An arginine near the start of a helix offers a binder two kinds of grip: a positively charged side chain and a backbone available for hydrogen bonding. Such a residue sits in the site on this target, an HTH luxR-type domain-containing protein from the PVC group. All structures and outcomes here are computed predictions, untested by experiment.

Target sequence: MKQRVLLQVGESSDGEVPPDLTLLSNRELEVFQLIGRGRQTREIADSLNLSVKTIETYRGNIKAKLKLDTSTDLICRAVRWAVEQGLQ

Starting minibinder, 93 residues: SNNLSKKEKKYMRLLYLMLKAGKNDLEEELEDEEDDDDKEEKKKILKQLKSIINHIEEYFKTGSDTKIILKKLKKIEKVFPNDDFSDLVKALQ

Computed backbone of the complex, before any changes:
Amino acid sequence: MKQRVLLQVGESSDGEVPPDLTLLSNRELEVFQLIGRGRQTREIADSLNLSVKTIETYRGNIKAKLKLDTSTDLICRAVRWAVEQGLQ
Amino acid sequence: SNNLSKKEKKYMRLLYLMLKAGKNDLEEELEDEEDDDDKEEKKKILKQLKSIINHIEEYFKTGSDTKIILKKLKKIEKVFPNDDFSDLVKALQ
């Protein structure tokens, strides 16, 4: 279920997790949040003590669960979530 | 001078964060790219991303004119396709 970003920005809902993000495991959500902060795959792998290959698998799983087609879609969705959370 | 409203400034910040994250992701993809044609295409996109990011950062620092930023956003939209990104660009026009 995809929402247009203009509606989300105009209607901040800080205390509620969007329904699609509830599909993510705790580790997947952690990776997703780091993507939204602009971290590269290698930086995420280093910070979580995982391989780059493992992070790429998480990225693929997140895209599948959120029905996102491209890395650009993943990044834009993750940044939107980070802004909604008040993160940089 | 084309001054942005408070709401448009928030959209500019969101676009900026999307472009920065996209730049970082593309830089990492470029390191692992084995096809020379794909590598060259990614380098061209990366150059466009860096240029827009620099202009937006200058706008944040000095309140510079935004016309060049809006023009560059329109161009990058073609190679950075995403509905949320495109909606934000339209809202600034």

The binder initially meets the target through helix 1, helix 4 and the loop before helix 4. Each candidate is made from, and compared with, the working design, the best so far.

## Candidate 1

Asp25Ser with Asn82His has the predicted consequence of greatly weakened binding. Originally, binder Asp25 in helix 1 forms a salt bridge with target Arg59 and rests against Ile75, while the binder's loop residue Asn82 hydrogen-bonds to target Asp73 and touches Cys76. Serine offers less surface and no charge, and histidine is bulkier than asparagine. No reliable complex emerges, and either substitution could be responsible.

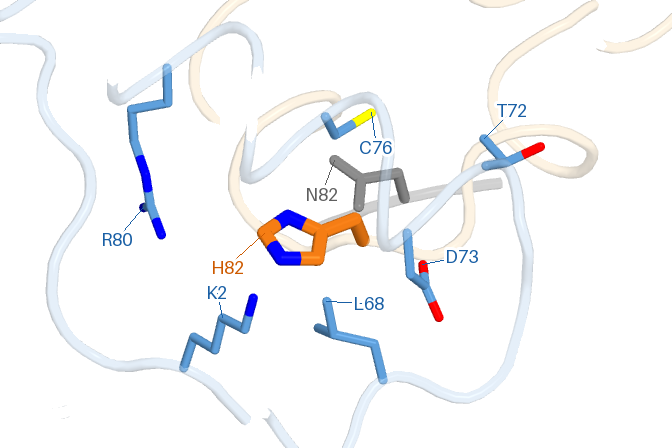
Asn82His near target Thr72, Asp73 and Cys76, with the old side chain gray, the new one orange and target residues blue. Only one of the repeated predictions is pictured each time, with dashes for its possible hydrogen bonds; the text goes by what most predictions agree on, which may be fewer bonds.

## Candidate 2

Leu14Tyr with Leu88Gln yields a binder predicted to grip the target far less firmly. Binder Leu14 in helix 1 lies against target Val79 and Val83, and binder Leu88 in helix 4 against target Val5. Both replacements bring polar groups to nonpolar surfaces, which may explain why the candidate finds no convincing placement.

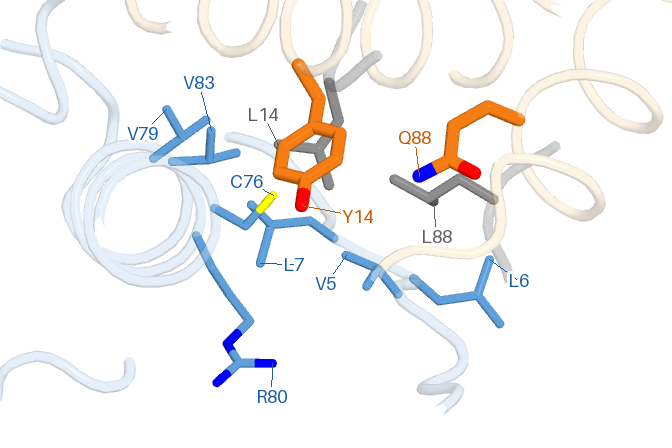
Leu14Tyr and Leu88Gln near target Val5, Leu6, Val79 and Val83.

## Candidate 3

The Glu28Tyr and Leu88Glu change is predicted to hurt binding severely. Binder Glu28 in helix 1 hydrogen-bonds to the backbone of target Thr41 and Arg42 and to the Thr41 side chain. A carboxylate suits the exposed amide groups at a helix's start, and tyrosine is unlikely to imitate it. Glu88 meanwhile puts charge where leucine meets target Val5. The binding geometry becomes uncertain.

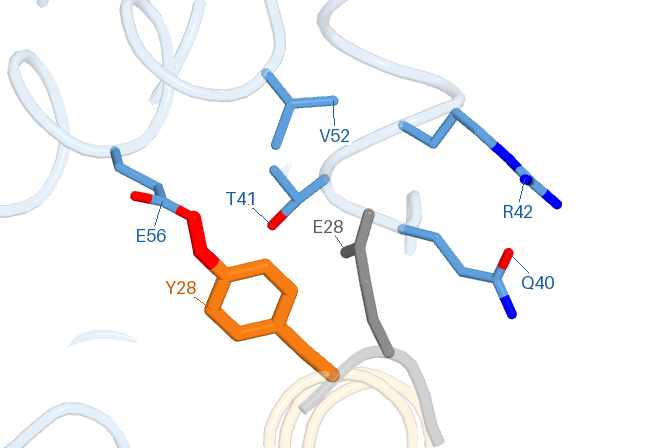
Glu28Tyr near target Gln40, Thr41 and Arg42.

## Candidate 4

Glu28Asp with Phe80Lys brings much weaker predicted binding. Aspartate keeps the charge but has a shorter reach toward the target backbone. In the binder's loop, lysine replaces a ring that covers target Thr72 and Cys76. With no dependable model of the complex, the two effects cannot be separated.

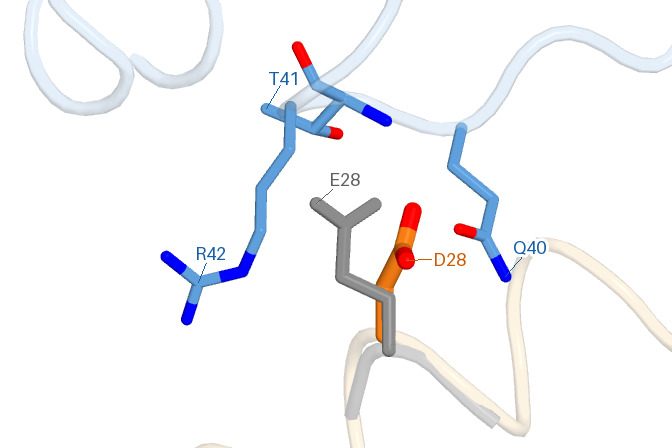
Glu28Asp, overlaid on the earlier design's pose, near target Gln40, Thr41 and Arg42.

## Candidate 5

Arg13Leu with Asp84Glu yields a binder expected to hold the target much more firmly. Binder Asp84 in helix 4 touches target Val5 and pairs with Arg80. Glu84 gives up Val5 but keeps the salt bridge and also lies against Arg80, plausibly thanks to its extra methylene. Position 13 in helix 1 makes no lasting target contact with either residue, though an indirect contribution is possible. Both substitutions enter the working design.

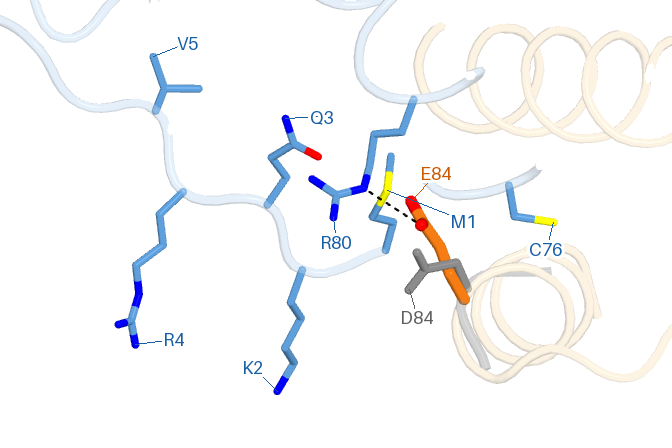
Asp84Glu near target Val5, Cys76 and Arg80.

## Candidate 6

The Tyr11Lys and Leu14Ala change sharply reduces predicted binding, leaving no trustworthy arrangement of the chains. In the working design, binder Tyr11 in helix 1 has no persistent target contact, whereas binder Leu14 covers target Val79 and Val83. Alanine's methyl group probably leaves that patch underfilled, although Lys11 may also matter.

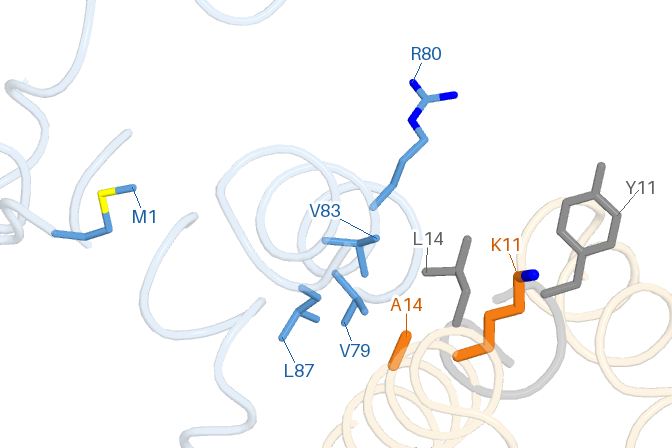
Leu14Ala and Tyr11Lys near target Val79, Arg80 and Val83.

## Candidate 7

Glu28Asp with Leu88Phe results in greatly weakened predicted binding. Binder Glu28 now forms a salt bridge with target Arg42 alongside its hydrogen bonds, while binder Leu88 no longer touches the target consistently. The candidate has no well-defined docking. The shorter acid is a plausible cause, but the bulkier Phe88 cannot be excluded.

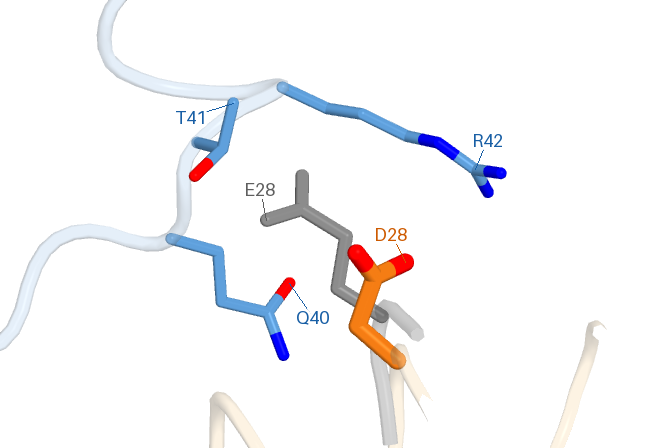
Glu28Asp beside target Gln40, Thr41 and Arg42.

## Candidate 8

Glu84Gln with Ala91Ser yields a binder with a far looser predicted grip. Binder Gln84 hydrogen-bonds to target Arg80 but loses glutamate's salt bridge and packing. Position 91 in helix 4 has no stable contact before or after. Since glutamine is nearly the same size as glutamate, the missing charge is the likeliest explanation.

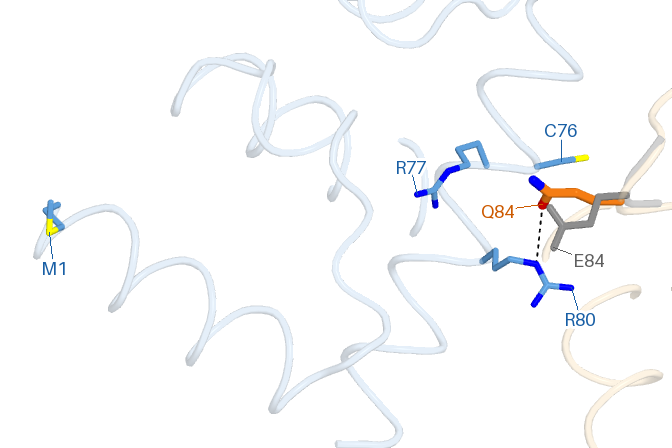
Glu84Gln near target Cys76, Arg77 and Arg80.

## Candidate 9

The Ala21Val and Glu28Gln change is predicted to hurt binding badly. In binder helix 1, Ala21 only grazes the target, while Val21 presses against target Gly38, Ile75 and Val79. Binder Gln28 keeps glutamate's packing and hydrogen bonds but loses the salt bridge to target Arg42. Charge may matter more than the added contact, or valine may crowd the interface.

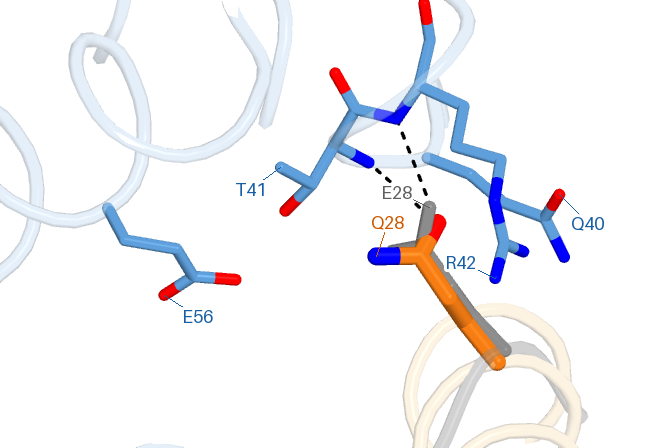
Glu28Gln near target Gln40, Thr41 and Arg42.

## Candidate 10

Glu28Lys with Pro81Asp leads to much weaker computed binding, with no credible placement on the target. Binder Lys28 would face target Arg42 with a like charge and cannot accept the backbone hydrogen bonds. Binder Pro81 only brushes target Thr72 and Asp73, but aspartate could loosen its loop or repel Asp73.

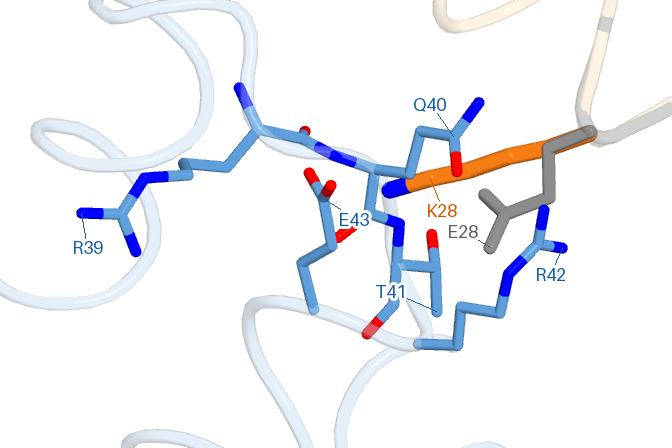
Glu28Lys, overlaid on the earlier design's pose, near target Gln40, Thr41 and Arg42.

## Candidate 11

Lys9Arg with Ala91Ser yields a binder predicted to grip about as firmly as the working design, which is retained. Neither binder position, 9 in helix 1 or 91 in helix 4, makes a lasting contact before or after. The tolerance of Ser91 here points further toward Gln84 as the problem in candidate 8.

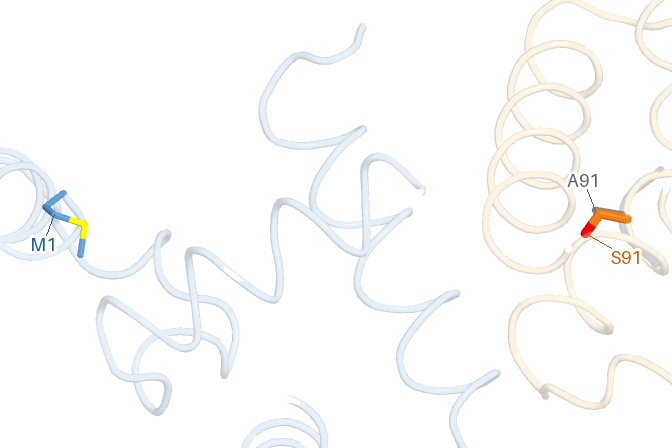
Ala91Ser with target Met1.

## Candidate 12

The Tyr11Trp and Ala91Val change hurts predicted binding greatly, and the complex cannot be placed reliably. Neither original binder residue contacts the target steadily in the working design, so the contacts do not explain the loss. Both replacements add bulk, which might disturb the fit.

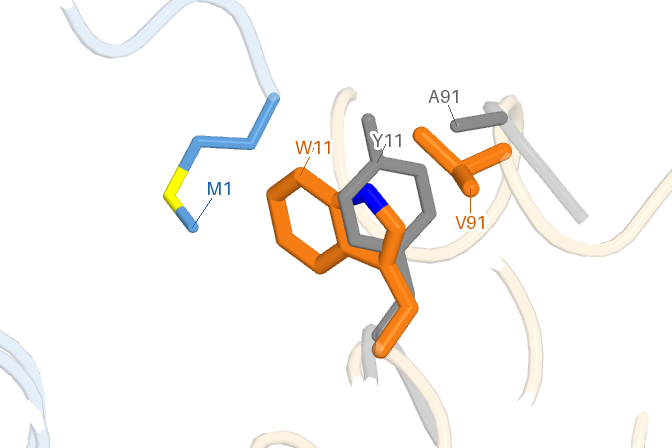
Tyr11Trp and Ala91Val, overlaid on the earlier design's pose, with target Met1.

## Candidate 13

Leu17Gln with Asp25His has the predicted consequence of strengthened binding. In binder helix 1, Leu17 only skims target Val79, Val83 and Leu87, whereas Gln17 settles against the latter two. Binder His25 gives up the salt bridge to target Arg59, keeps Ile75 and adds Ser71. Binder Asp87 also gains contact with target Lys2. The salt bridge thus appears dispensable, perhaps because histidine offers surface that serine in candidate 1 lacks. Both substitutions carry forward, with the credit undivided.

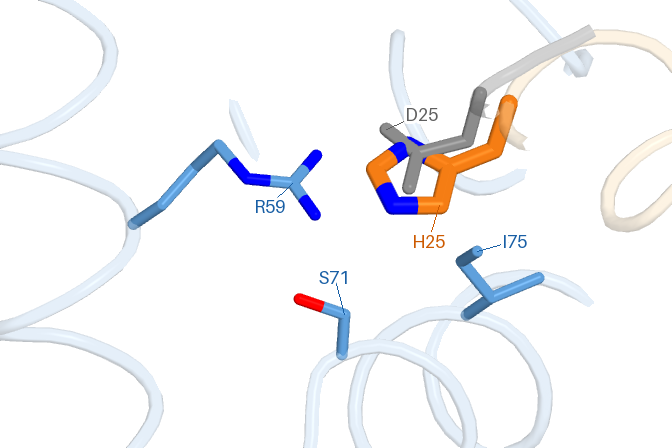
Asp25His near target Arg59, Ser71 and Ile75.

## Candidate 14

Gln17His with Ile45Thr yields a binder expected to grip more firmly. Binder His17 keeps target Val83 and Leu87, reaches Gln88 and hydrogen-bonds to its backbone. A ring that can both pack and hydrogen-bond seems suited to this end of the target chain. Position 45 in binder helix 2 has no steady contact either way, and its contribution is unknown. Although binder Tyr11 and Asp87 lose their current contacts with target Val9 and Lys2, respectively, this becomes the working design.

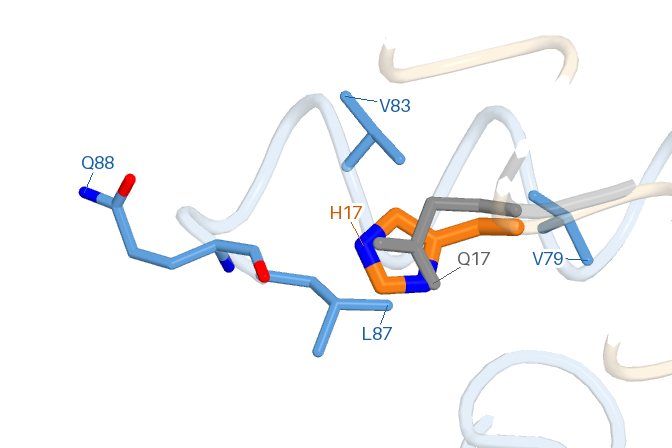
Gln17His near target Val83, Leu87 and Gln88.

## Candidate 15

The Asn24Gln and Phe80Asn change is predicted to hurt binding severely, leaving the docking unresolved. Binder Asn24 in helix 1 hydrogen-bonds to the backbone of target Gly38 and, through its own backbone, to Gln40. Glutamine may be too long for that geometry, while binder Asn80 lacks the ring that covers target Thr72 and Cys76.

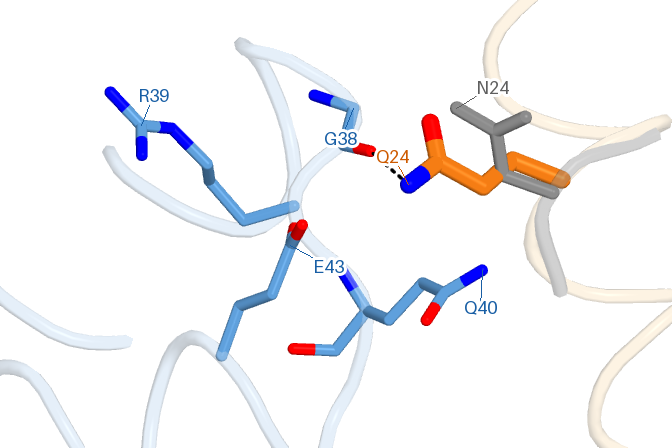
Asn24Gln near target Gly38, Arg39 and Gln40.

## Candidate 16

Glu28Asp with Phe80Lys, now on the updated working design, gives weakened predicted binding. Binder Asp28 still touches target Gln40 and hydrogen-bonds to the Thr41 backbone, but loses its hold on Arg42, including the salt bridge. Binder Lys80 leaves target Cys76 and scarcely reaches Thr72. The drop is milder than in candidate 4, perhaps because the intervening substitutions help hold the complex together.

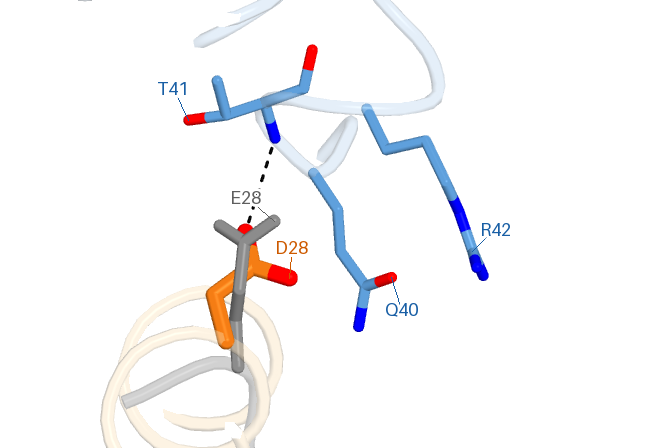
Glu28Asp next to target Gln40, Thr41 and Arg42.

## What the target wants

Candidate 14 is the best design overall, with a confidently modelled interface and far better predicted binding than the start. Its net substitutions are Arg13Leu, Leu17His, Asp25His, Ile45Thr and Asp84Glu.

Final sequence: SNNLSKKEKKYMLLLYHMLKAGKNHLEEELEDEEDDDDKEEKKKTLKQLKSIINHIEEYFKTGSDTKIILKKLKKIEKVFPNDEFSDLVKALQ

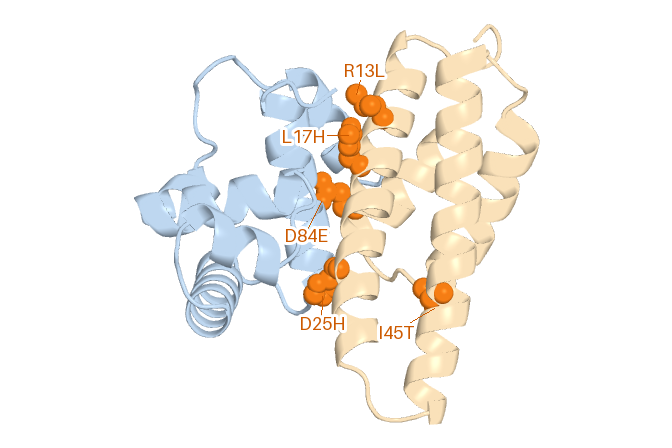
The final complex, with the target pale blue, the binder pale orange and side chains that differ from the start as orange spheres.

The predictions favor glutamates at binder positions 28 and 84. Glu28 reaches both the backbone and the charge of target Arg42, with support from binder Glu31 and Asp32, while Glu84 lies along target Arg80.

They also favor nonpolar cover for the target helix bearing Cys76, Val79 and Val83, supplied by binder Leu14, Met18 and Phe80. Binder Tyr11, Leu88 and Ala91 meet target Leu6 in the final model, though their contacts vary between designs. Histidines at binder positions 17 and 25 suit partly polar surfaces, and binder Asn24 and Asn82 supply hydrogen bonds to target Gly38 and Asp73.

Because every substitution is tested with a partner, individual assignments remain inferences. Together, the predictions argue against shortening, neutralizing or reversing the charge of binder Glu28, neutralizing Glu84, replacing Leu14 with a much smaller or larger residue, and trading Phe80 for a polar side chain.